A binder to this site on the sigma 54 modulation protein / S30EA ribosomal protein from Rhodobacterales faces a mixed chemical problem. The surface is largely helical, with small nonpolar patches set among acidic and basic side chains, so covering a patch also means accommodating the charges beside it.

The target sequence is: MQIQVNTDNFIHGDERVIEVAKAAVLNDLGHMDERLTRIEVHLKDQNAEKHGPDHILCTIEARPRGMDPMSAHHGAADIQAALKGSAKKLRTRLSSVFEKASAHR

The binder is an antibody Fv that starts as: VH: EVQLVQSGAEVKKPGSSVKVSCKASGGSFSLNTYSWVRQAPGQGLEWMGVILPFLDDTDYAQKFQGRVTITADESTSTAYMELSSLRSEDTAVYYCARIVYLKSTYILAYWGQGTLVTVSS VL: NFMLTQPHSVSESPGKTVTISCTRSSGSIRLSPVQWYQQRPGSAPTTVIYRNDERPSGVPDRFSGSIDSSSNSASLTISGLKTEDEADYYCQSQELTTANMVFGGGTKLTVL

Predicted starting complex, target first:
């Protein structure tokens, strides 16, 4: 699968952020790679729009082979926690769909 | 060259805890994933859990949930596995292994030398 | 959660071919890729097959892997058996929901 990382104007999208985002995606979704064509990671800082500690939003969209894209999101206080939460939610959603699609008794 | 060097063998009493270390060299420690795998004498491989140090992201096998704690120290490039409430059936060689993502799949590519933990009265 | 079942032992003569099976108890074998590890006595395991049928650099081409959806199993095939192939062999896969690694029980290969 290919992993694309996008950031907004308030998050510097340097090589380190991209490496961290790829590591987070691979940690939770790497075992599903044969079933996926593309992953898109979106990171944004919602400070002006959202008051409180959970101002970093991560959205991860996956493109399964032969299926509509699926996504999950997670808000957290920092980039690492937002990535972790979103990747785990997407893993749970994708695994449910893949197991249901392959189920025969 | 990637190397994983584990702490030495230990003898423990039932009910105690053990903490095994795994010092990594070669490559980025914090962005690589480390698994712990044990092997009782004459038995097969048993996966215990995994850590991604940078995120402090851990997952544990259900069998060990509540007894195992996997941690990492980025400043020393060392992963740790602590197993509590030891029993005689916890006697095993404990391995750390570094996961490599190769051609779109994970493999346990680099293994430590193993640490024998003996639990006896 | 699922289990991976392997024969306890297999044996064959030098120069012959052996196949070691790895059957998944629930859910499709195709849900996650299968790896194979070789372990010699007193040593840590090494990878001989990953992603069902791929060989790491340095592994001889007489080692091959396959999966079969109808039997819900993976297979490790070693042709042209050598005495150095005598070892324990483990299949391994991952649970989709947790990403937890699952090992087969192991197969002792004896080369007579």
């Amino acid at each position: 699968m290919q992993i694309q990382v996008n950031t907004d104007n308030f998050i510097h999208g340097d090589e380190r952020v991209i490496e961290v985002a790829k590591a987070a995606v691979l940690n939770d979704l790497g075992h599903m790679d044969e079933r996926l064509t593309r992953i898109e990671v979106h990171l944004k800082d919602q400070n002006a729009e959202k008051h409180g500690p959970d101002h970093i939003l991560c959205t991860i969209e996956a493109r399964p082979r032969g299926m509509d894209p699926m996504s999950a999101h997670h808000g957290a206080a920092d980039i690492q926690a937002a990535l972790k939460g979103s990747a785990k939610k997407l893993r749970t959603r994708l695994s449910s769909v893949f197991e249901k699609a392959s189920a025969h008794r | 060259e990637v190397q994983l060097v584990q702490s030495g063998a230990e003898v423990k009493k039932p009910g105690s805890s053990v903490k095994v270390s795994c010092k990594a060299s070669g490559g980025s420690f914090s962005l690589n994933t480390y698994s712990w795998v044990r092997q009782a004498p004459g038995q097969g491989l048993e996966w215990m859990g995994v850590i991604l140090p940078f995120l402090d992201d851990t997952d544990y096998a259900q069998k060990f949930q509540g007894r195992v704690t996997i941690t990492a120290d980025e400043s020393t490039s060392t992963a740790y596995m602590e197993l509590s409430s030891l029993r005689s059936e916890d006697t095993a060689v404990y391995y750390c292994a570094r996961i490599v993502y190769l051609k779109s799949t994970y493999i346990l590519a680099y293994w430590g030398q193993g640490t024998l933990v003996t639990v006896s009265s | 959660n699922f289990m991976l079942t392997q024969p306890h032992s297999v044996s064959e003569s030098p120069g012959k071919t052996v196949t070691i099976s790895c059957t998944r108890s629930s859910g499709s074998i195709r849900l996650s890729p299968v790896q194979w590890y070789q372990q010699r006595p007193g040593s840590a395991p090494t990878t001989v097959i990953y992603r069902n049928d791929e060989r790491p650099s340095g592994v001889p081409d007489r080692f091959s892997g396959s999966i079969d959806s109808s039997s819900n199993s993976a297979s490790l095939t070693i042709s042209g058996l050598k005495t150095e192939d005598e070892a324990d062999y483990y299949c391994q896969s991952q649970e989709l929901t947790t990403a937890n690694m699952v090992f087969g029980g192991g197969t002792k290969l004896t080369v007579l």

All structures and binding changes here are computed by a model, not measured. Numbering runs sequentially along each chain. Binder residues are marked heavy or light, and unmarked residues belong to the target. Each candidate is compared with the parent sequence, the best design up to that point.

Does light L96→E + light T97→A improve, impair or maintain binding?

It likely impairs binding severely. In the parent sequence, light L96 in CDR-L3 rests against M32 and S95, while light T97 hydrogen-bonds to S95 and, through its backbone, to R91. The candidate cannot be placed reliably on the target. A charge replacing the packed leucine is a plausible cause, but the threonine hydroxyl disappears too.

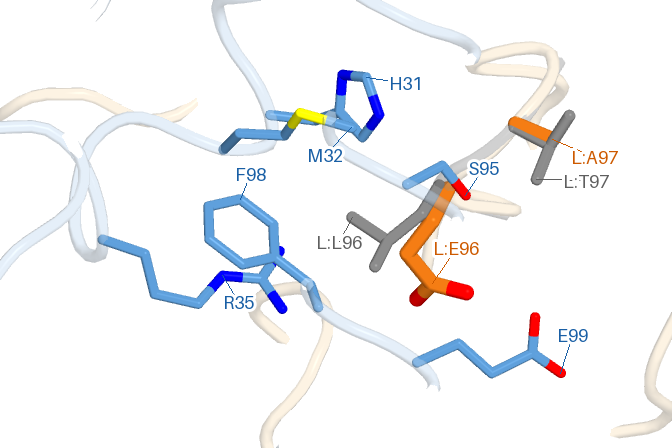
Light L96→E + light T97→A near H31, M32 and S95, with old side chains gray, new ones orange and target residues blue. Each close-up shows one of several predicted models, with close polar atoms joined by dashes; only those that persist from model to model count as bonds in the text.

Is heavy L31→I + light T97→S an upgrade over the parent sequence?

Yes, it is a predicted upgrade, and both edits carry forward. Heavy L31 lies against V20, whereas isoleucine only grazes R16, E19 and A23. Light S97 keeps the backbone bond to R91 but drops the bond to S95, and light L96 gains contact with F98. The light loop may settle better, though neither edit can be credited alone.

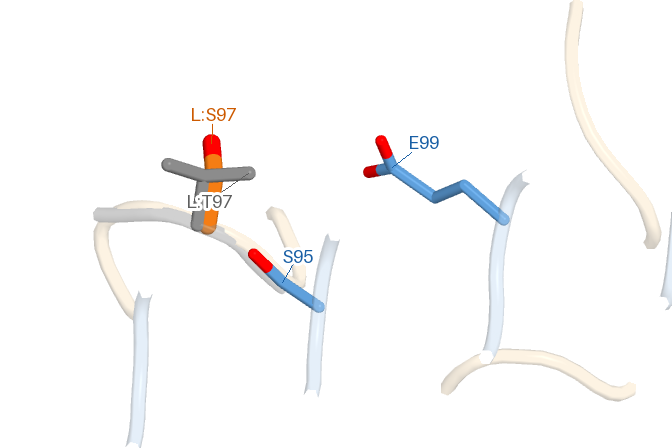
Light T97→S near target S95 and E99.

What does heavy L52→D do to target engagement?

Engagement is probably far weaker. Heavy L52 in CDR-H2 covers A23 and N27, and with aspartate no dependable bound arrangement emerges. The likely cost is taking a carboxylate out of water and setting it against an alanine methyl group.

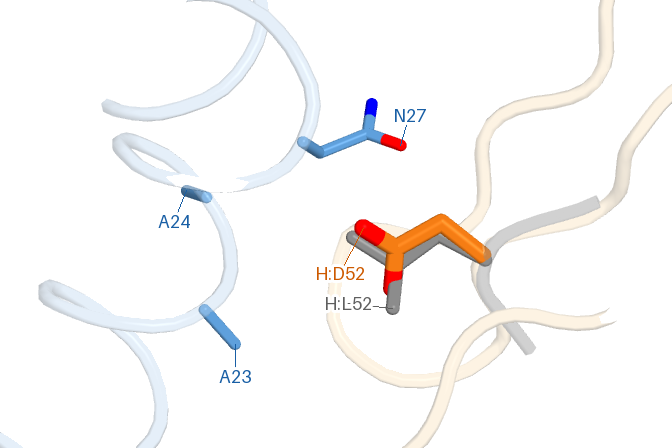
Heavy L52→D beside target A23, A24 and N27.

Would heavy D57→E + light N52→I be worth keeping?

No, predicted binding declines sharply. Like the aspartate, heavy E57 hydrogen-bonds to N27 and forms a salt bridge with K88, close to the like-charged D28. Light I52 loses a faint contact with E34, light L31 and light L96 leave F98, and heavy Y101 gains G30. These modest shifts do not explain so large a drop.

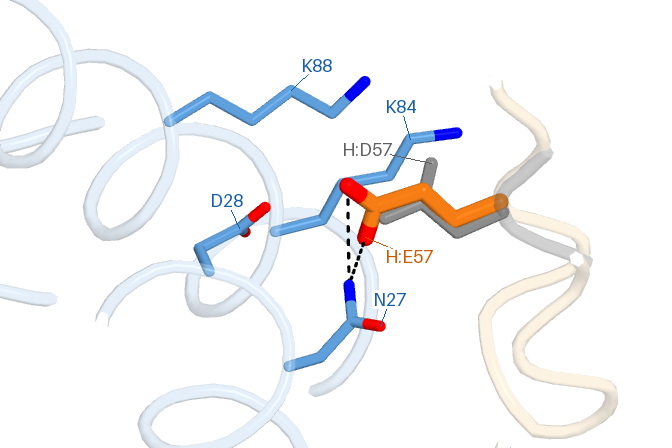
Heavy D57→E among target N27, D28, K84 and K88.

Is heavy D57→S predicted to improve on the parent sequence?

No, the two are roughly equal, and aspartate stays. Serine retains the bond to N27 and replaces the K88 salt bridge with a hydrogen bond. Losing attraction to K88 may be offset by losing repulsion from D28. The light-chain contacts with F98 vanish here too, so they appear dispensable.

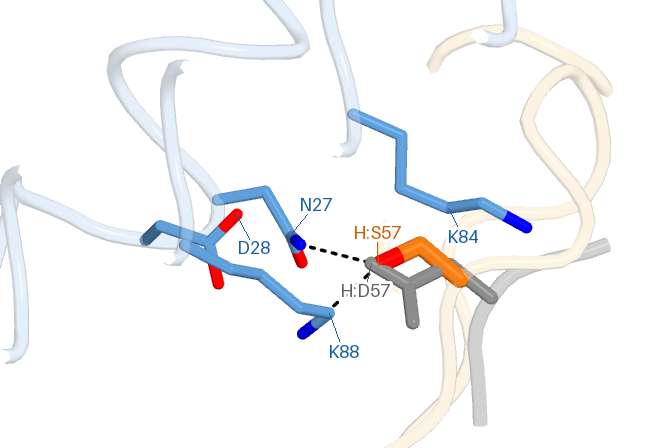
Heavy D57→S among target N27, D28, K84 and K88.

Is it true that heavy S104→R binds more poorly than the parent sequence?

No, it is predicted to bind more strongly and becomes the parent sequence. This CDR-H3 serine only brushes D33, and arginine only brushes M1, so direct contacts do not explain the gain. A positive charge may suit the acidic neighborhood of D33 and E34.

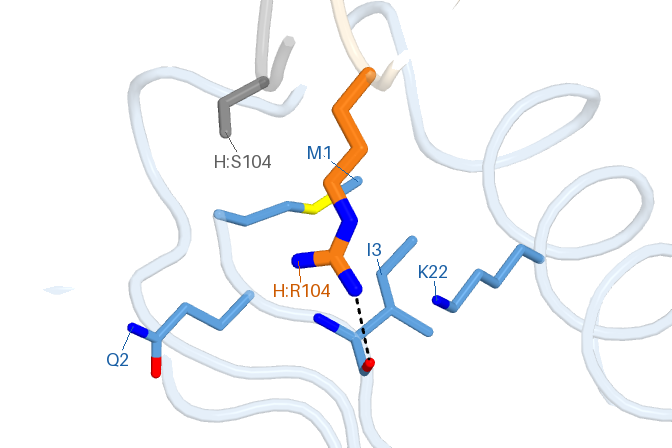
Heavy S104→R near target M1, Q2, I3 and K22.

Does heavy D57→I + heavy Y101→F improve, impair or maintain binding?

It likely impairs binding greatly, leaving no trustworthy model of the complex. Isoleucine cannot reproduce the polar bonds from heavy D57 to N27 and K88. Phenylalanine keeps the ring that heavy Y101 lays against L26 but lacks its hydroxyl. Either loss could matter.

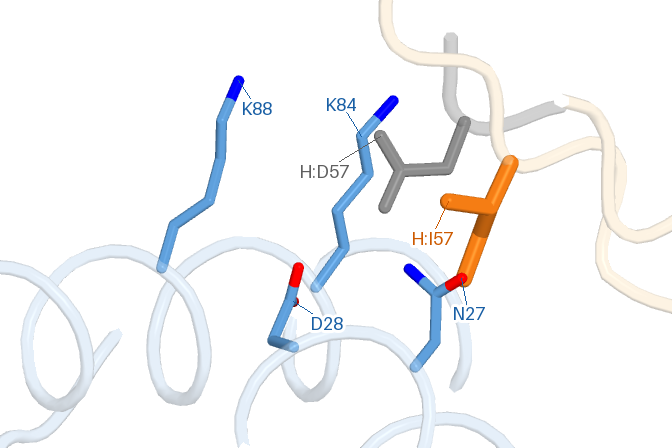
Heavy D57→I among target N27, D28, K84 and K88.

Is heavy F54→I an upgrade over the parent sequence?

Yes, it is a computed upgrade and is kept. Phenylalanine touches V20 and Q80; isoleucine holds only V20, while nearby heavy L52 picks up contact with A23. A smaller nonpolar side chain may let CDR-H2 sit more snugly against the helix.

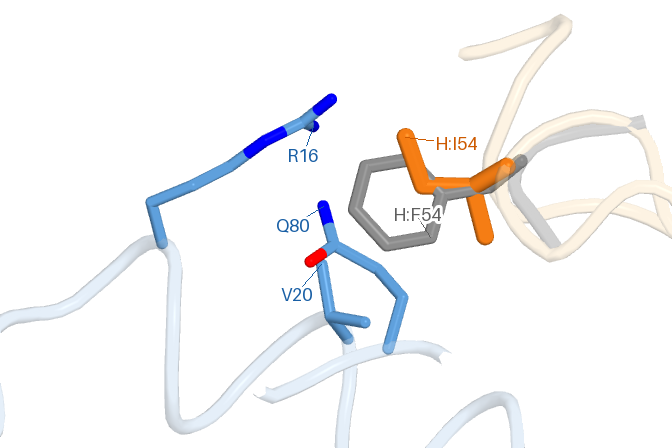
Heavy F54→I near target R16, V20 and Q80.

How does heavy D57→Q + light T98→Y affect target engagement?

Engagement is probably much weaker. In the parent sequence, heavy D57 pairs with K88 and the backbone of light T98 bonds to R91; the candidate finds no convincing position. Since serine is tolerated at heavy position 57, lost charge alone seems an insufficient reason. The extra bulk of either new residue may be responsible.

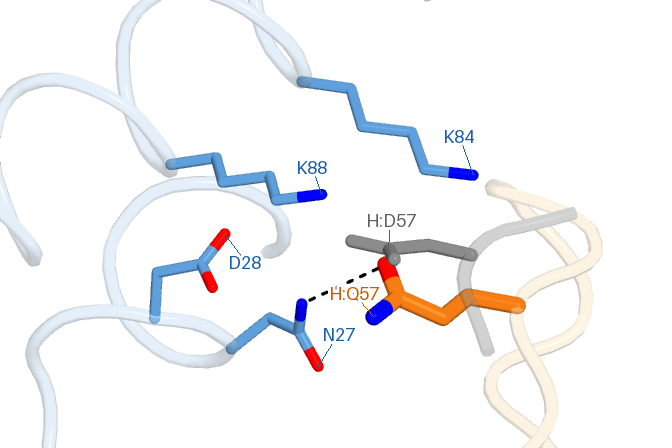
Heavy D57→Q among target N27, D28, K84 and K88.

Would heavy R104→Y + light R51→H be worth adopting?

No, modelled binding declines. Heavy Y104 keeps contact with D33 and adds E34, but light H51 offers E34 a hydrogen bond in place of a salt bridge, and light Q94 leaves H31. Both edits remove positive charge beside an acidic patch, which may explain the loss.

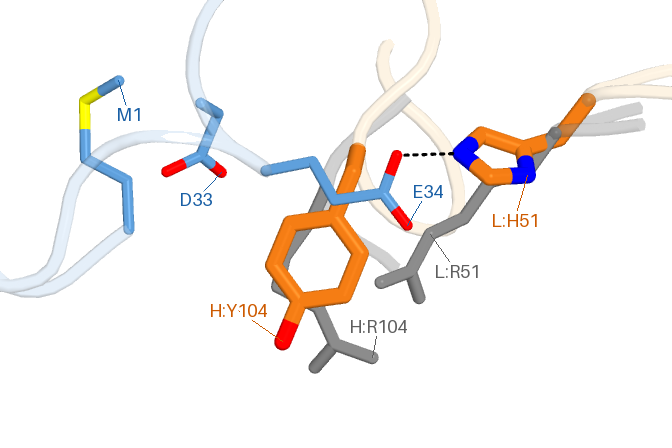
Heavy R104→Y + light R51→H near target M1, D33 and E34.

Is heavy R104→S + heavy Y106→P predicted to improve on the parent sequence?

Yes, it is an improvement, and both edits carry forward. Where arginine leans on D33, the restored serine also hydrogen-bonds to it and touches M1. Proline gives up the tyrosine's bonds to the backbone of L26, N27 and G30 but stays against G30, and light P33 gains contact with H31. Proline may favorably stiffen CDR-H3, though this candidate does not separate the edits.

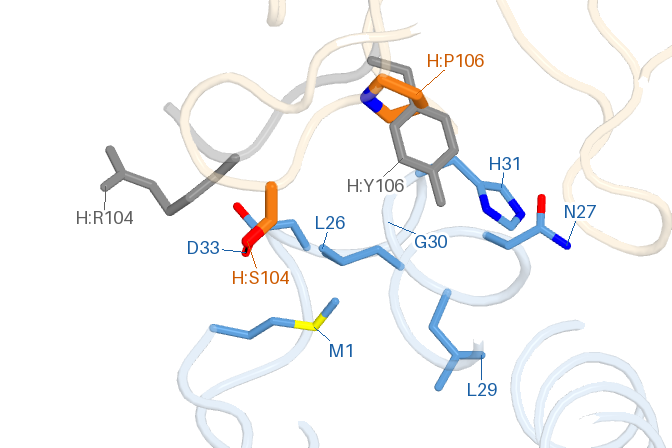
Heavy R104→S + heavy Y106→P near target M1, L26, N27, G30 and D33.

Would a colleague be justified in expecting poorer binding from light L31→D + light S97→L?

No, predicted binding is comparable, and the parent sequence stays. Light D31 trades packing against E99 and S102 for a salt bridge with R35 and a hydrogen bond to S102. Light L97 keeps the backbone bond to R91 and adds contact with T92 and S95, but light R30 loses its backbone bond to R35. Gains and losses may cancel.

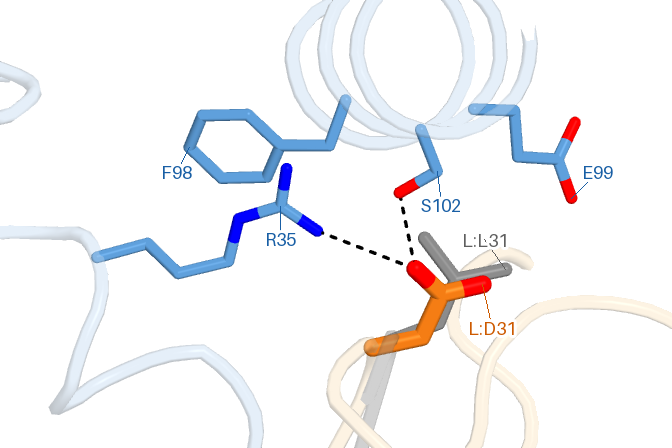
Light L31→D near target R35, F98, E99 and S102.

Does heavy P106→R improve, impair or maintain binding?

It likely impairs binding. Arginine gives up the proline's contact with G30 and merely skims N27. Heavy S104 loses M1 and light P33 loses H31, although light R51 gains a salt bridge with E34. A long, flexible side chain seems to fit here less well than proline.

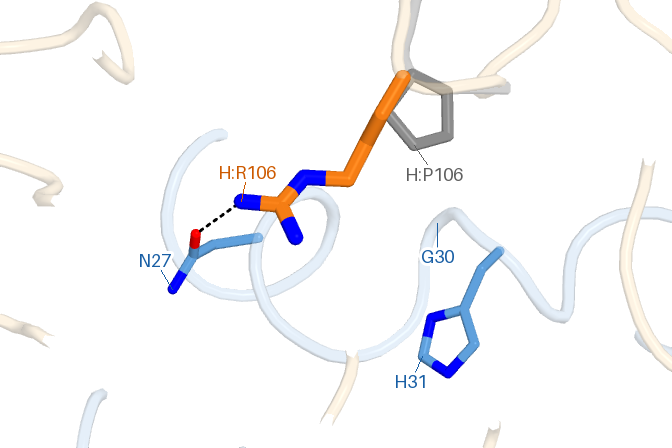
Heavy P106→R near target N27, G30 and H31.

Is heavy S30→D an upgrade over the parent sequence?

No, it is a predicted sideways move and is not kept. A hydrogen bond to R16 becomes a salt bridge. The added attraction may only repay the cost of drawing the charges partly out of water.

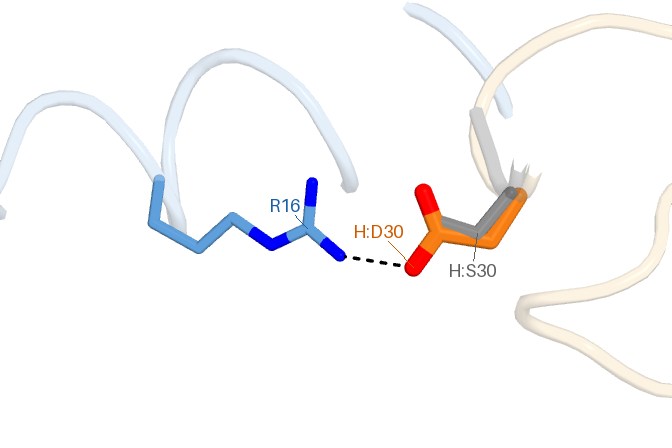
Heavy S30→D beside target R16.

What does heavy D56→P mean for target engagement?

Engagement probably does not change, and aspartate remains. Both residues bond to K84 through their backbone, which suggests the side chain contributes little.

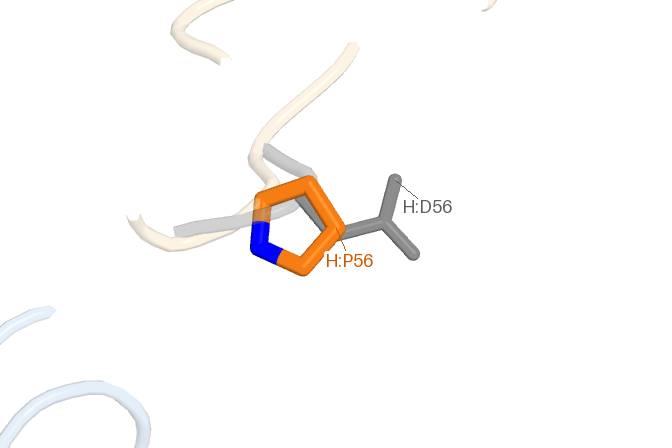
Heavy D56→P, with no target residue close enough to draw.

Would heavy L52→H be worth keeping?

No, expected binding declines. Histidine stays against N27 but loses A23. Heavy I54 leaves V20 and heavy L55 shifts from Q80 to N27, while heavy I31 gains V20 and A23. Together with the aspartate result, this suggests the spot prefers an aliphatic side chain to a polar one.

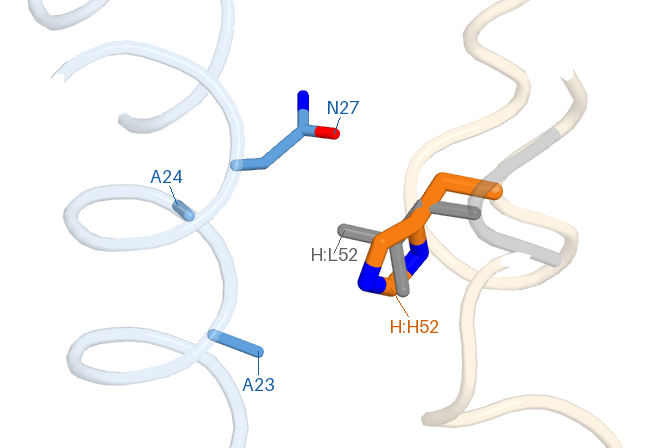
Heavy L52→H beside target A23, A24 and N27.

The best design overall is the candidate made by heavy R104→S + heavy Y106→P. It differs from the start by heavy L31→I + heavy F54→I + heavy Y106→P + light T97→S, and it is predicted to bind far better, with a confidently modelled interface.

Its sequence is: VH: EVQLVQSGAEVKKPGSSVKVSCKASGGSFSINTYSWVRQAPGQGLEWMGVILPILDDTDYAQKFQGRVTITADESTSTAYMELSSLRSEDTAVYYCARIVYLKSTPILAYWGQGTLVTVSS VL: NFMLTQPHSVSESPGKTVTISCTRSSGSIRLSPVQWYQQRPGSAPTTVIYRNDERPSGVPDRFSGSIDSSSNSASLTISGLKTEDEADYYCQSQELSTANMVFGGGTKLTVL

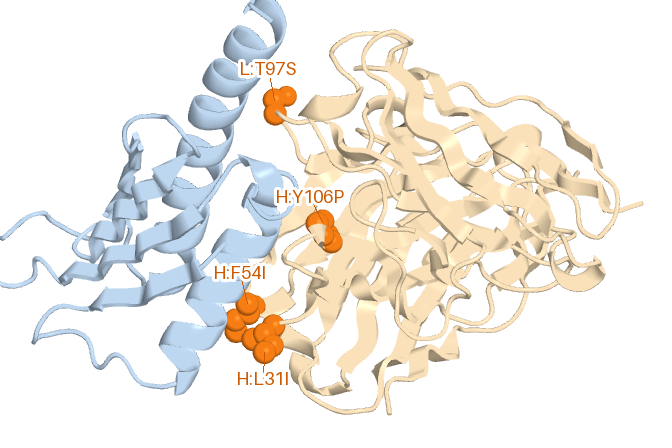
The whole final complex, with the target pale blue, the binder pale orange and side chains that differ from the start as orange spheres.

The predictions favor aliphatic side chains over the target's V20, A23 and A24, supplied by heavy L52, heavy I54 and heavy L55. Beside N27, D28 and K88, they favor a short polar residue, aspartate or serine, at heavy position 57. Around G30, H31 and M32 they favor heavy P106, in company with heavy S104, and a CDR-L3 that keeps light L96 and its backbone bonds to H31 and R91. Light R51 provides positive charge near D33 and E34.

The predictions argue against aspartate or histidine at heavy position 52 and arginine at heavy position 106. On the less certain evidence of paired edits, they also disfavor larger residues at heavy position 57, charge at light position 96, bulk at light position 98 and tyrosine and histidine replacing arginines near the acidic patch. New salt bridges to R16 or R35 bring no predicted gain in these candidates, so fit appears to matter more than added contacts.